Shaping a nanobody against a DUF370 protein

The starting design is a nanobody that rests all three of its binding loops (CDRs) on a DUF370 domain-containing protein from Bacillota. Every structure and outcome here comes from a model's prediction, and none from an experiment.

Target: MYIHLGNEISVSDKCVTGIFDLENTTIGKATKEFLERAEREKRVVNVSYEMPKSFIVCNERGREVVYISQISVATLRKRANTLF

Starting design: EVQLQASGGGLVQAGGSLRLSCAASGRTSRVHMMAWFRQAPGKEREFVTAIHRLLGSTSYTDSVKGRFTISRDNAKNTVYLEMNSLKPEDTAVYYCATATTFSFRISARPGEYQYWGQGTQVTVSS

Folding the sequences together gives this model.
Amino acid sequence: MYIHLGNEISVSDKCVTGIFDLENTTIGKATKEFLERAEREKRVVNVSYEMPKSFIVCNERGREVVYISQISVATLRKRANTLF
Amino acid sequence: EVQLQASGGGLVQAGGSLRLSCAASGRTSRVHMMAWFRQAPGKEREFVTAIHRLLGSTSYTDSVKGRFTISRDNAKNTVYLEMNSLKPEDTAVYYCATATTFSFRISARPGEYQYWGQGTQVTVSS
Repeated sequence: MYIHLGNEISVSDKCVTGIFDLENTTIGKATKEFLERAEREKRVVNVSYEMPKSFIVCNERGREVVYISQISVATLRKRANTLF
Repeated sequence: EVQLQASGGGLVQAGGSLRLSCAASGRTSRVHMMAWFRQAPGKEREFVTAIHRLLGSTSYTDSVKGRFTISRDNAKNTVYLEMNSLKPEDTAVYYCATATTFSFRISARPGEYQYWGQGTQVTVSS
């Protein structure tokens, strides 16, 4: 089962370890460092280069990948729940 | 298309203070990073400081740390540069710049910034 992240990019819900808000939350220091490190290590997939609303952490065959999406966390969580 | 207007420059004595502002207009929804660069006569443009609109992260070149402070007003699409303890070496044209290709990391590289203001002159006398 797949969760659509935008721009015809989808991820298997089995690989998703978390869906996180960038729009309506205070972003703590640890989260900033995590995102900056993931980008430096080329583990970020930009669904588009627009200002994001969410990031999605996946384990893809033992590699942690971070997708950034312009789709809200509420919408993504609804999509994940609808698949069940 | 982003337009940037820098203001607040002027002549000040060494040890003095100035506050610069840079207002962004146009298609500002993609603006995720705003930076100040400066260029002294006969020198290359150099990075001074930047702030990430989403993360609030900041970076400063070493020569200004502790003296300069960048801040933002996201509702007005404006950043401010508070400059204290000014030195004659700070004399330059100060340019604001913005990045619209999203990244989590602050860049000191001019090539990562898509839009540039006209600049404002800061002159620090001895």

Numbering runs sequentially along each chain rather than by an antibody scheme. In the binder's CDR1, Arg30 forms a salt bridge with target Glu50, and His32 lies against target Met51. In CDR2, Leu54 and Leu55 cover target Leu22, Ile27, Lys32, Met51 and Pro52. CDR3 stretches from the target's Tyr49 loop to the helix bearing Leu35, Glu36, Glu39 and Arg40. Each trial mutates the parent, the best binder design so far, which changes only when a trial beats it.

Q: Trial 1 puts aspartate in place of Ser103, which hydrogen-bonds to target Glu39. What happens?

A: The modelled interface deteriorates sharply, and the binder has no reliable placement. Repulsion between the new carboxylate and Glu39 is a likely cause.

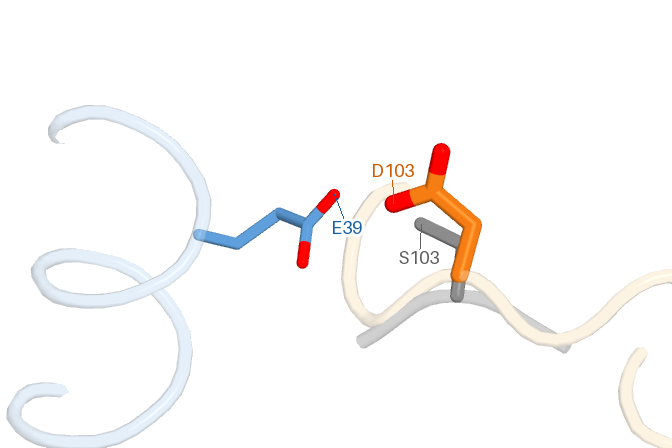
Aspartate in place of Ser103 near target Glu39, with the old side chain gray, the new one orange and target residues blue. These views use one predicted model apiece and draw its polar contacts as dashes; the text goes by what most predictions agree on, which may be fewer bonds.

Q: What about valine in place of Thr101, which rests on target Tyr49, in trial 2?

A: The modelled interface is essentially unchanged. Valine keeps the Tyr49 contact, suggesting that threonine's hydroxyl is dispensable, although binder Ser57 and Phe102 lose contact with target Glu36 and Ile68, respectively.

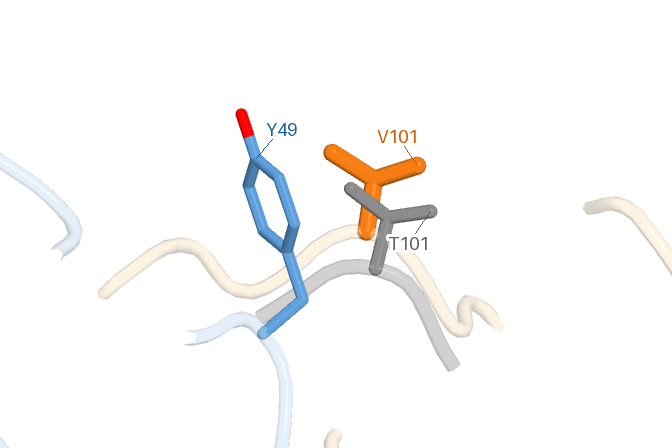
Valine in place of Thr101, beside target Tyr49.

Q: Trial 3 has proline in place of Ser29, which grazes target Met51, and leucine in place of Phe102. That phenylalanine lies against target Tyr49, Met51, Pro52 and Ile68 and bonds backbone to backbone with Tyr49. How does the pair fare?

A: It gives a poorer predicted binder. The docking is too uncertain to read contacts from, and neither mutation can be singled out.

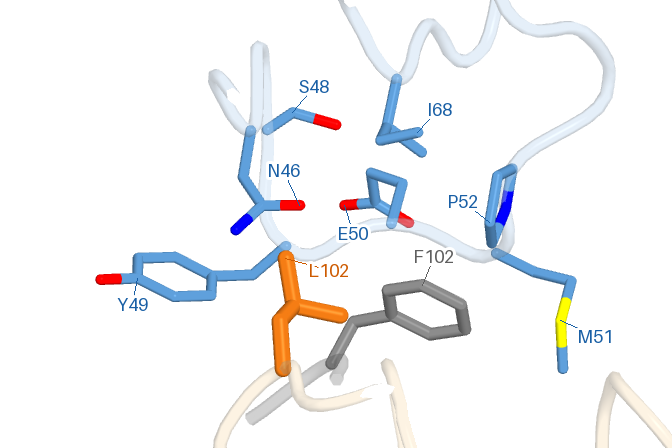
Leucine in place of Phe102, among target Asn46, Tyr49, Met51, Pro52 and Ile68.

Q: Trial 4 uses isoleucine in place of Thr101, on target Tyr49, and asparagine in place of Arg105, which lies along target Glu36, Glu39 and Arg40. What follows?

A: The modelled interface improves, and both mutations enter the parent. Ile101 stays on Tyr49. Asn105 keeps a backbone bond to Glu39 and adds hydrogen bonds to Glu39, Arg40 and the Glu36 backbone. Binder Leu55 gains target Glu36, while Leu54 leaves target Leu22. Replacing a positive charge near Arg40 with a bonding amide plausibly helps, but the credit cannot be divided.

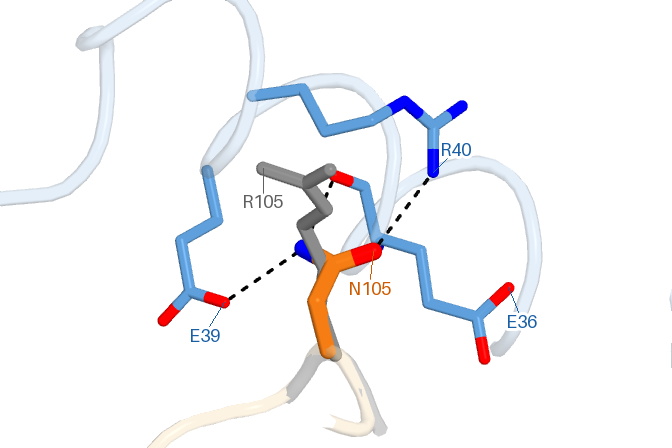
Asparagine in place of Arg105, with target Glu36, Glu39 and Arg40.

Q: In trial 5, tyrosine stands in place of Val31, which brushes target Met51, and tryptophan in place of Ile101, on target Tyr49. What do the rings do?

A: They make a poorer predicted binder. Neither finds a new partner, and binder Arg30 and Asn105 pack less against target Glu50 and Arg40, respectively. The added bulk may nudge the loops aside.

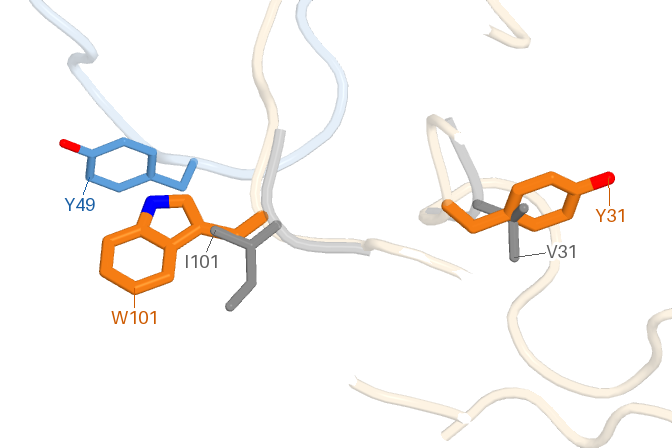
Tryptophan in place of Ile101 and tyrosine in place of Val31, with target Tyr49.

Q: Trial 6 combines isoleucine in place of Val31, at the edge of target Met51, with leucine in place of Phe102, on the target's Tyr49 loop. What is the result?

A: The modelled interface deteriorates greatly. Ile31 remains peripheral, while Leu102 gives up the loop and its backbone bond, touching target Asn46 and Ile68. New hydrogen bonds from binder Ser29 and His32 apparently fail to compensate.

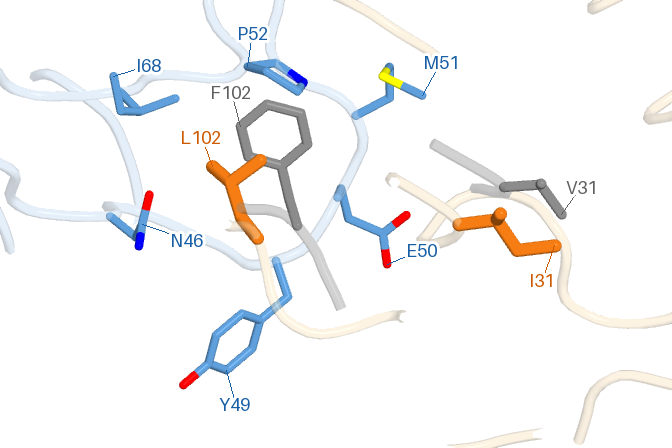
Leucine in place of Phe102 and isoleucine in place of Val31, with target Asn46, Tyr49, Met51 and Ile68.

Q: Trial 7 puts arginine in place of Ser103, a hydrogen-bond partner of target Glu39. How does it compare?

A: This is a better predicted binder and becomes the parent. Arg103 lies against Glu39, and binder Arg53 and Leu54 regain target Met51 and Leu22, respectively. No salt bridge appears, but a favorable charge near Glu39 would fit both this result and the aspartate's.

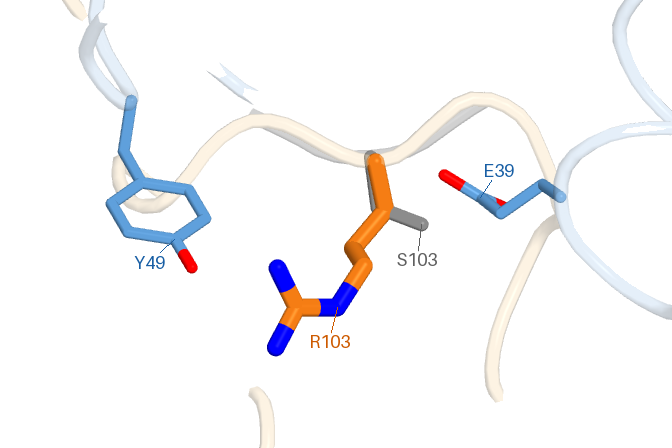
Arginine in place of Ser103, with target Glu39 and Tyr49.

Q: Trial 8 tests tyrosine in place of Phe102, which now touches target Tyr49, Met51 and Pro52. Does a hydroxyl matter?

A: The design is a much poorer predicted binder. Tyr102 retains Tyr49 and Pro52 but loses Met51 and the backbone bond. The hydroxyl probably sits badly in this largely nonpolar site and shifts the ring.

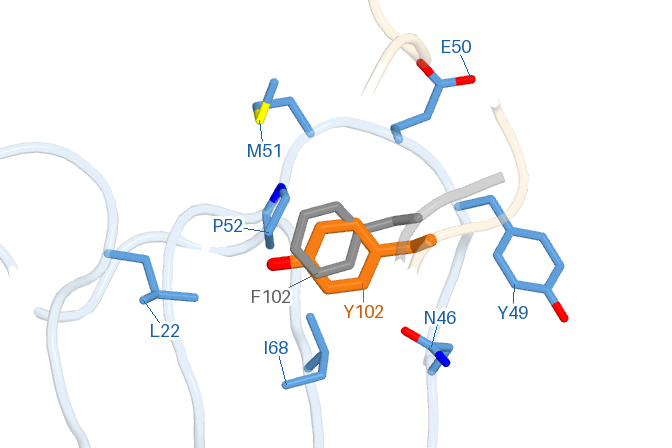
Tyrosine in place of Phe102, among target Tyr49, Met51, Pro52 and Ile68.

Q: Trial 9 has isoleucine in place of Val31, near target Met51, and serine in place of Arg103, against target Glu39. What changes?

A: The modelled interface deteriorates. Ser103 recovers its hydrogen bond to Glu39, and Ile31 hardly reaches the target. This agrees with the preference for arginine in trial 7, though isoleucine may contribute.

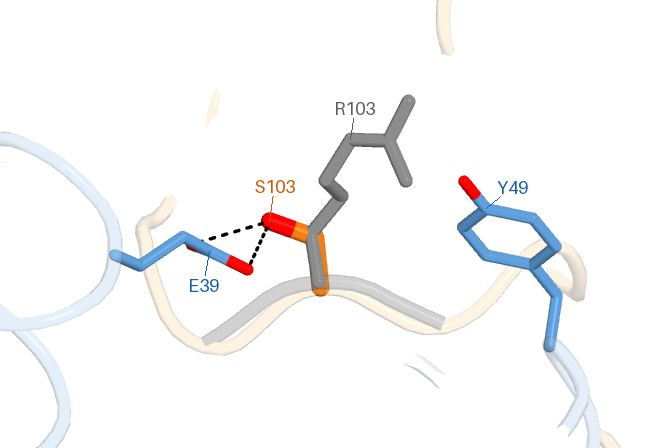
Serine in place of Arg103, with target Glu39 and Tyr49.

Q: What comes of trial 10, with isoleucine in place of Ser29, grazing target Met51, and tyrosine in place of Phe102, on the target's Tyr49 loop?

A: A far poorer predicted binder results. Ile29 stays marginal, and Tyr102 again loses Met51 and the backbone bond. Given trial 8, the tyrosine could account for this alone.

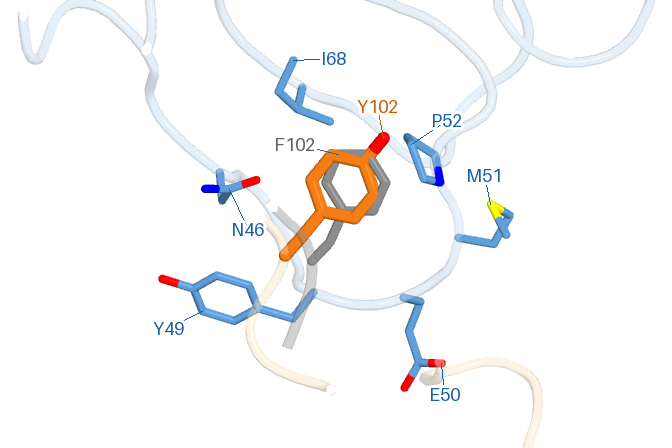
Tyrosine in place of Phe102, with target Tyr49, Met51 and Pro52.

Q: Trial 11 puts valine in place of Phe104, which contacts target Leu35, Glu36, Glu39, Val44 and Ile68. It also puts serine in place of Asn105, which bonds to target Glu36, Glu39 and Arg40. How do shorter side chains fare?

A: The modelled interface deteriorates severely. Val104 no longer reaches Val44 or Ile68, Ser105 keeps only Glu39, and the binder's CDR2 leucines lose packing. An underfilled hydrophobic pocket and missing hydrogen bonds may both contribute.

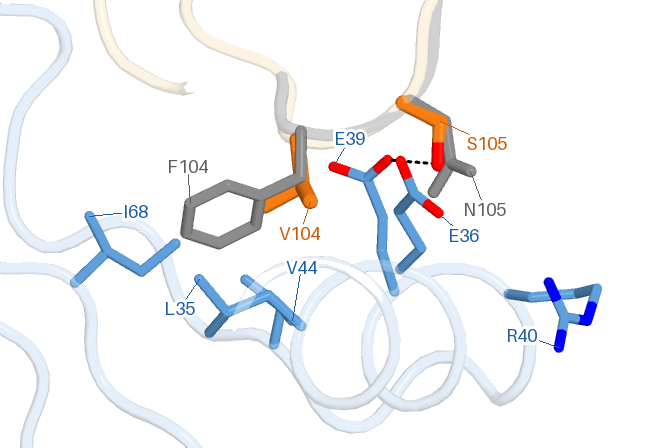
Valine in place of Phe104 and serine in place of Asn105, with target Leu35, Glu39, Arg40, Val44 and Ile68.

Q: Trial 12 tries glutamine in place of Asn105, the partner of target Glu36, Glu39 and Arg40. Does amide length matter?

A: Glutamine makes a poorer predicted binder. It holds on to Glu36, but the side-chain bonds to Glu39 and Arg40 disappear. The extra methylene probably carries the amide out of position.

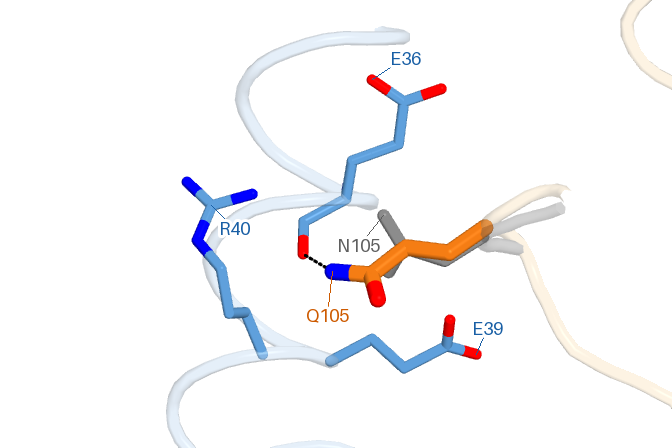
Glutamine in place of Asn105, with target Glu36, Glu39 and Arg40.

Q: Trial 13 sets asparagine in place of both His32, on target Met51, and Leu54, on target Leu22, Ile27, Met51 and Pro52. What is the effect?

A: The modelled interface deteriorates markedly. Asn32 only skims Pro52, Asn54 trades its packing for a bond to the Leu22 backbone, and binder Phe102 stops packing against target Tyr49. Small polar groups seem ill suited to covering this greasy patch.

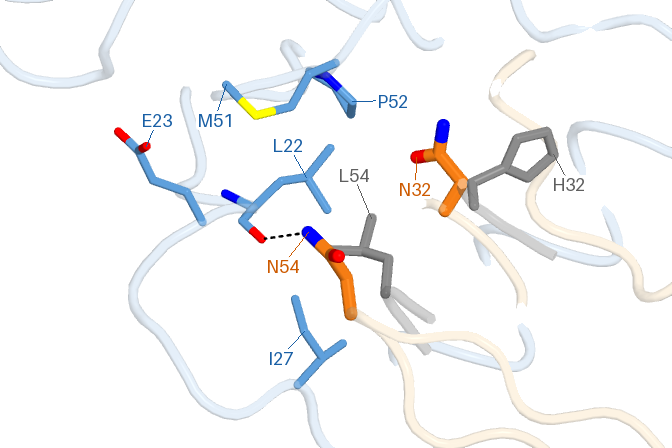
Asparagine in place of Leu54 and His32, with target Leu22, Ile27, Met51 and Pro52.

Q: Trial 14 makes leucine in place of Phe102, on target Tyr49, Met51 and Pro52, the only mutation. What happens?

A: The modelled interface comes out about level, so the parent stays. Leu102 loses Met51 and the Tyr49 backbone bond, but touches Tyr49, Pro52, Asn46 and Ile68, its backbone bonding to Asn46. Binder Arg27 and Ser29 gain bonds to target Glu50, and Ser29 to Met51, perhaps offsetting the losses. Leucine's earlier setbacks may therefore reflect its accompanying mutations or different parents.

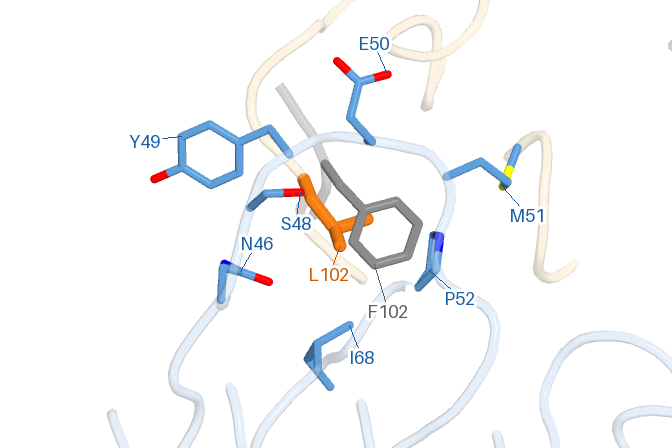
Leucine in place of Phe102, with target Asn46, Tyr49, Pro52 and Ile68.

Q: How does trial 15 go, with histidine in place of Leu54, which covers target Leu22, Ile27, Met51 and Pro52?

A: The result is a much poorer predicted binder. His54 keeps only Met51 and Pro52, and binder Phe102 loses its backbone bond to target Tyr49. Like asparagine, the polar ring probably cannot supply the nonpolar packing that Leu22 and Ile27 favor.

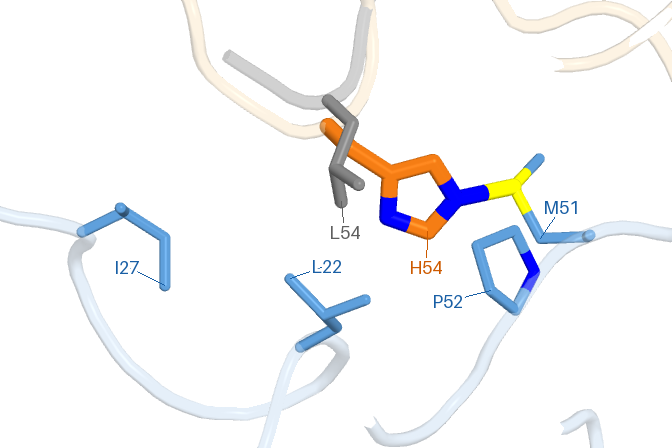
Histidine in place of Leu54, with target Leu22, Ile27, Met51 and Pro52.

Q: Trial 16 has isoleucine in place of Arg103, which lies against target Glu39. How does that compare?

A: The modelled interface deteriorates. Ile103 scarcely meets Glu39, and binder Arg53 slips off target Met51. Isoleucine lacks arginine's reach and charge, and either could matter.

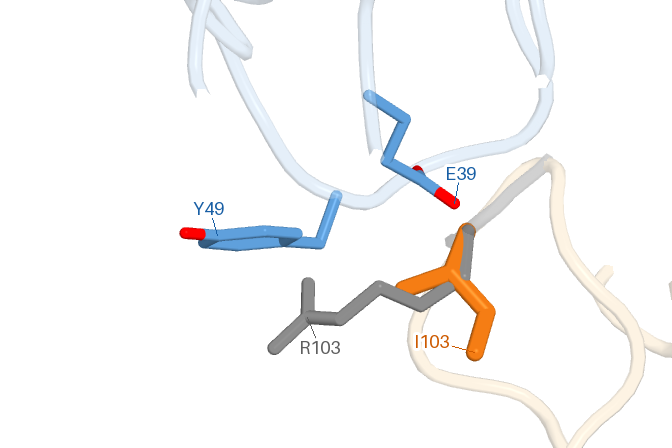
Isoleucine in place of Arg103, with target Glu39 and Tyr49.

Q: Trial 17 uses methionine in place of His32, on target Met51, and phenylalanine in place of Asn105, bonded to target Glu36, Glu39 and Arg40. What do these nonpolar residues do?

A: They yield a far poorer predicted binder. Met32 spreads over target Glu50, Met51 and Pro52, but Phe105 retains only Glu39, and binder Ser57 and Phe102 lose their hydrogen bonds. Losing the amide is a plausible cause, though methionine's part is unresolved.

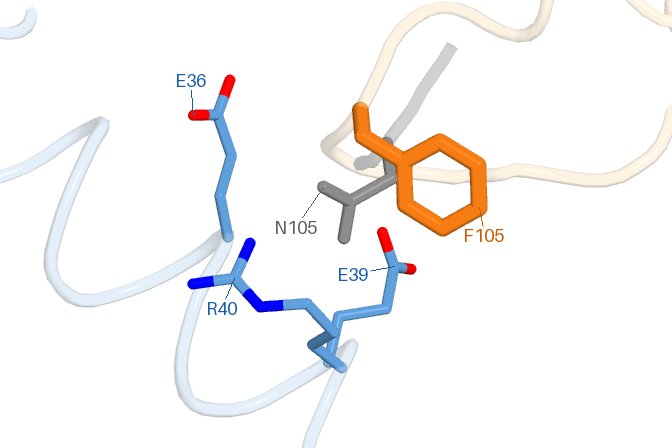
Phenylalanine in place of Asn105, with target Glu36, Glu39 and Arg40.

Q: What about methionine in place of Phe102, on target Tyr49, Met51 and Pro52, in trial 18?

A: The modelled interface deteriorates. Met102 touches target Asn46, Tyr49 and Pro52 but gives up Met51 and the backbone bond. It gains fewer compensating contacts than leucine in trial 14, which may explain the difference.

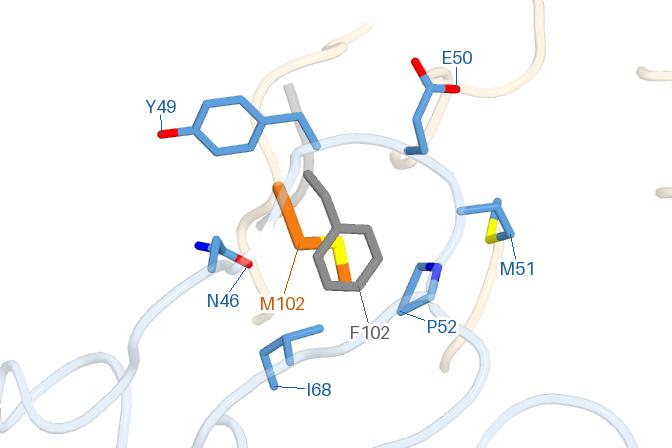
Methionine in place of Phe102, with target Asn46, Tyr49, Met51 and Pro52.

Q: Trial 19 puts asparagine in place of Arg30, salt-bridged to target Glu50, and leucine in place of Arg53, against target Met51. What follows?

A: The modelled interface improves, and both mutations are kept. Asn30 lies against Glu50 and hydrogen-bonds to the Met51 backbone, while Leu53 has no consistent target contact. The new bond may be worth more than the salt bridge, but the contacts do not reveal Leu53's role.

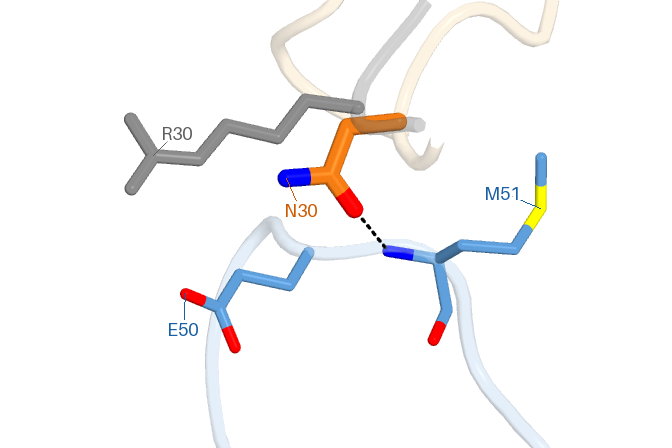
Asparagine in place of Arg30, with target Glu50 and Met51.

Trial 19 gives the best design overall, a far better predicted binder than the start, with a confidently modelled interface. It carries Asn30, Leu53, Ile101, Arg103 and Asn105.

Final design: EVQLQASGGGLVQAGGSLRLSCAASGRTSNVHMMAWFRQAPGKEREFVTAIHLLLGSTSYTDSVKGRFTISRDNAKNTVYLEMNSLKPEDTAVYYCATATIFRFNISARPGEYQYWGQGTQVTVSS

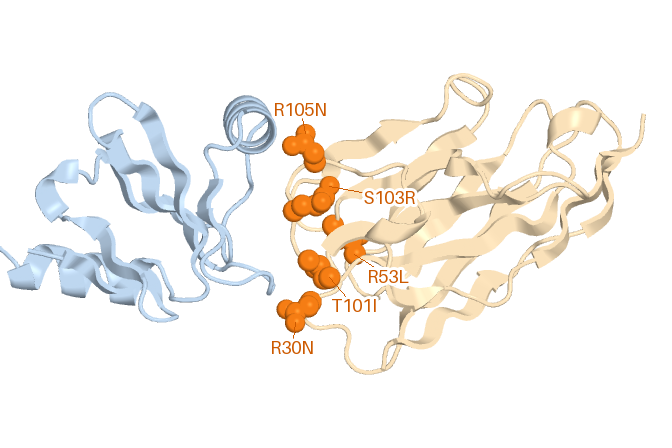
The whole final complex, with the target pale blue, the binder pale orange and side chains that differ from the start as orange spheres.

The predictions favor a binder with a nonpolar core of contacts: Leu54 over target Leu22, Ile27 and Met51, Phe102 along the target's Tyr49 loop, and Phe104 reaching target Leu35, Val44 and Ile68. Leucine can substitute at binder position 102, but only in one of the settings tried. Binder Leu55 and Ser57, never varied, hold the target helix, and a modest aliphatic residue at 101 suits target Tyr49.

Around that core, the predictions favor asparagine at binder position 105, bonding to target Glu36, Glu39 and Arg40, and arginine at 103, although its direct contact does not persist in the final model. Asn30 by the target's Met51 backbone is favored together with Leu53. They disfavor aspartate or isoleucine at binder position 103, tyrosine or methionine at 102, polar residues at 54 and a longer amide at 105, as well as shortening 104 and 105 together.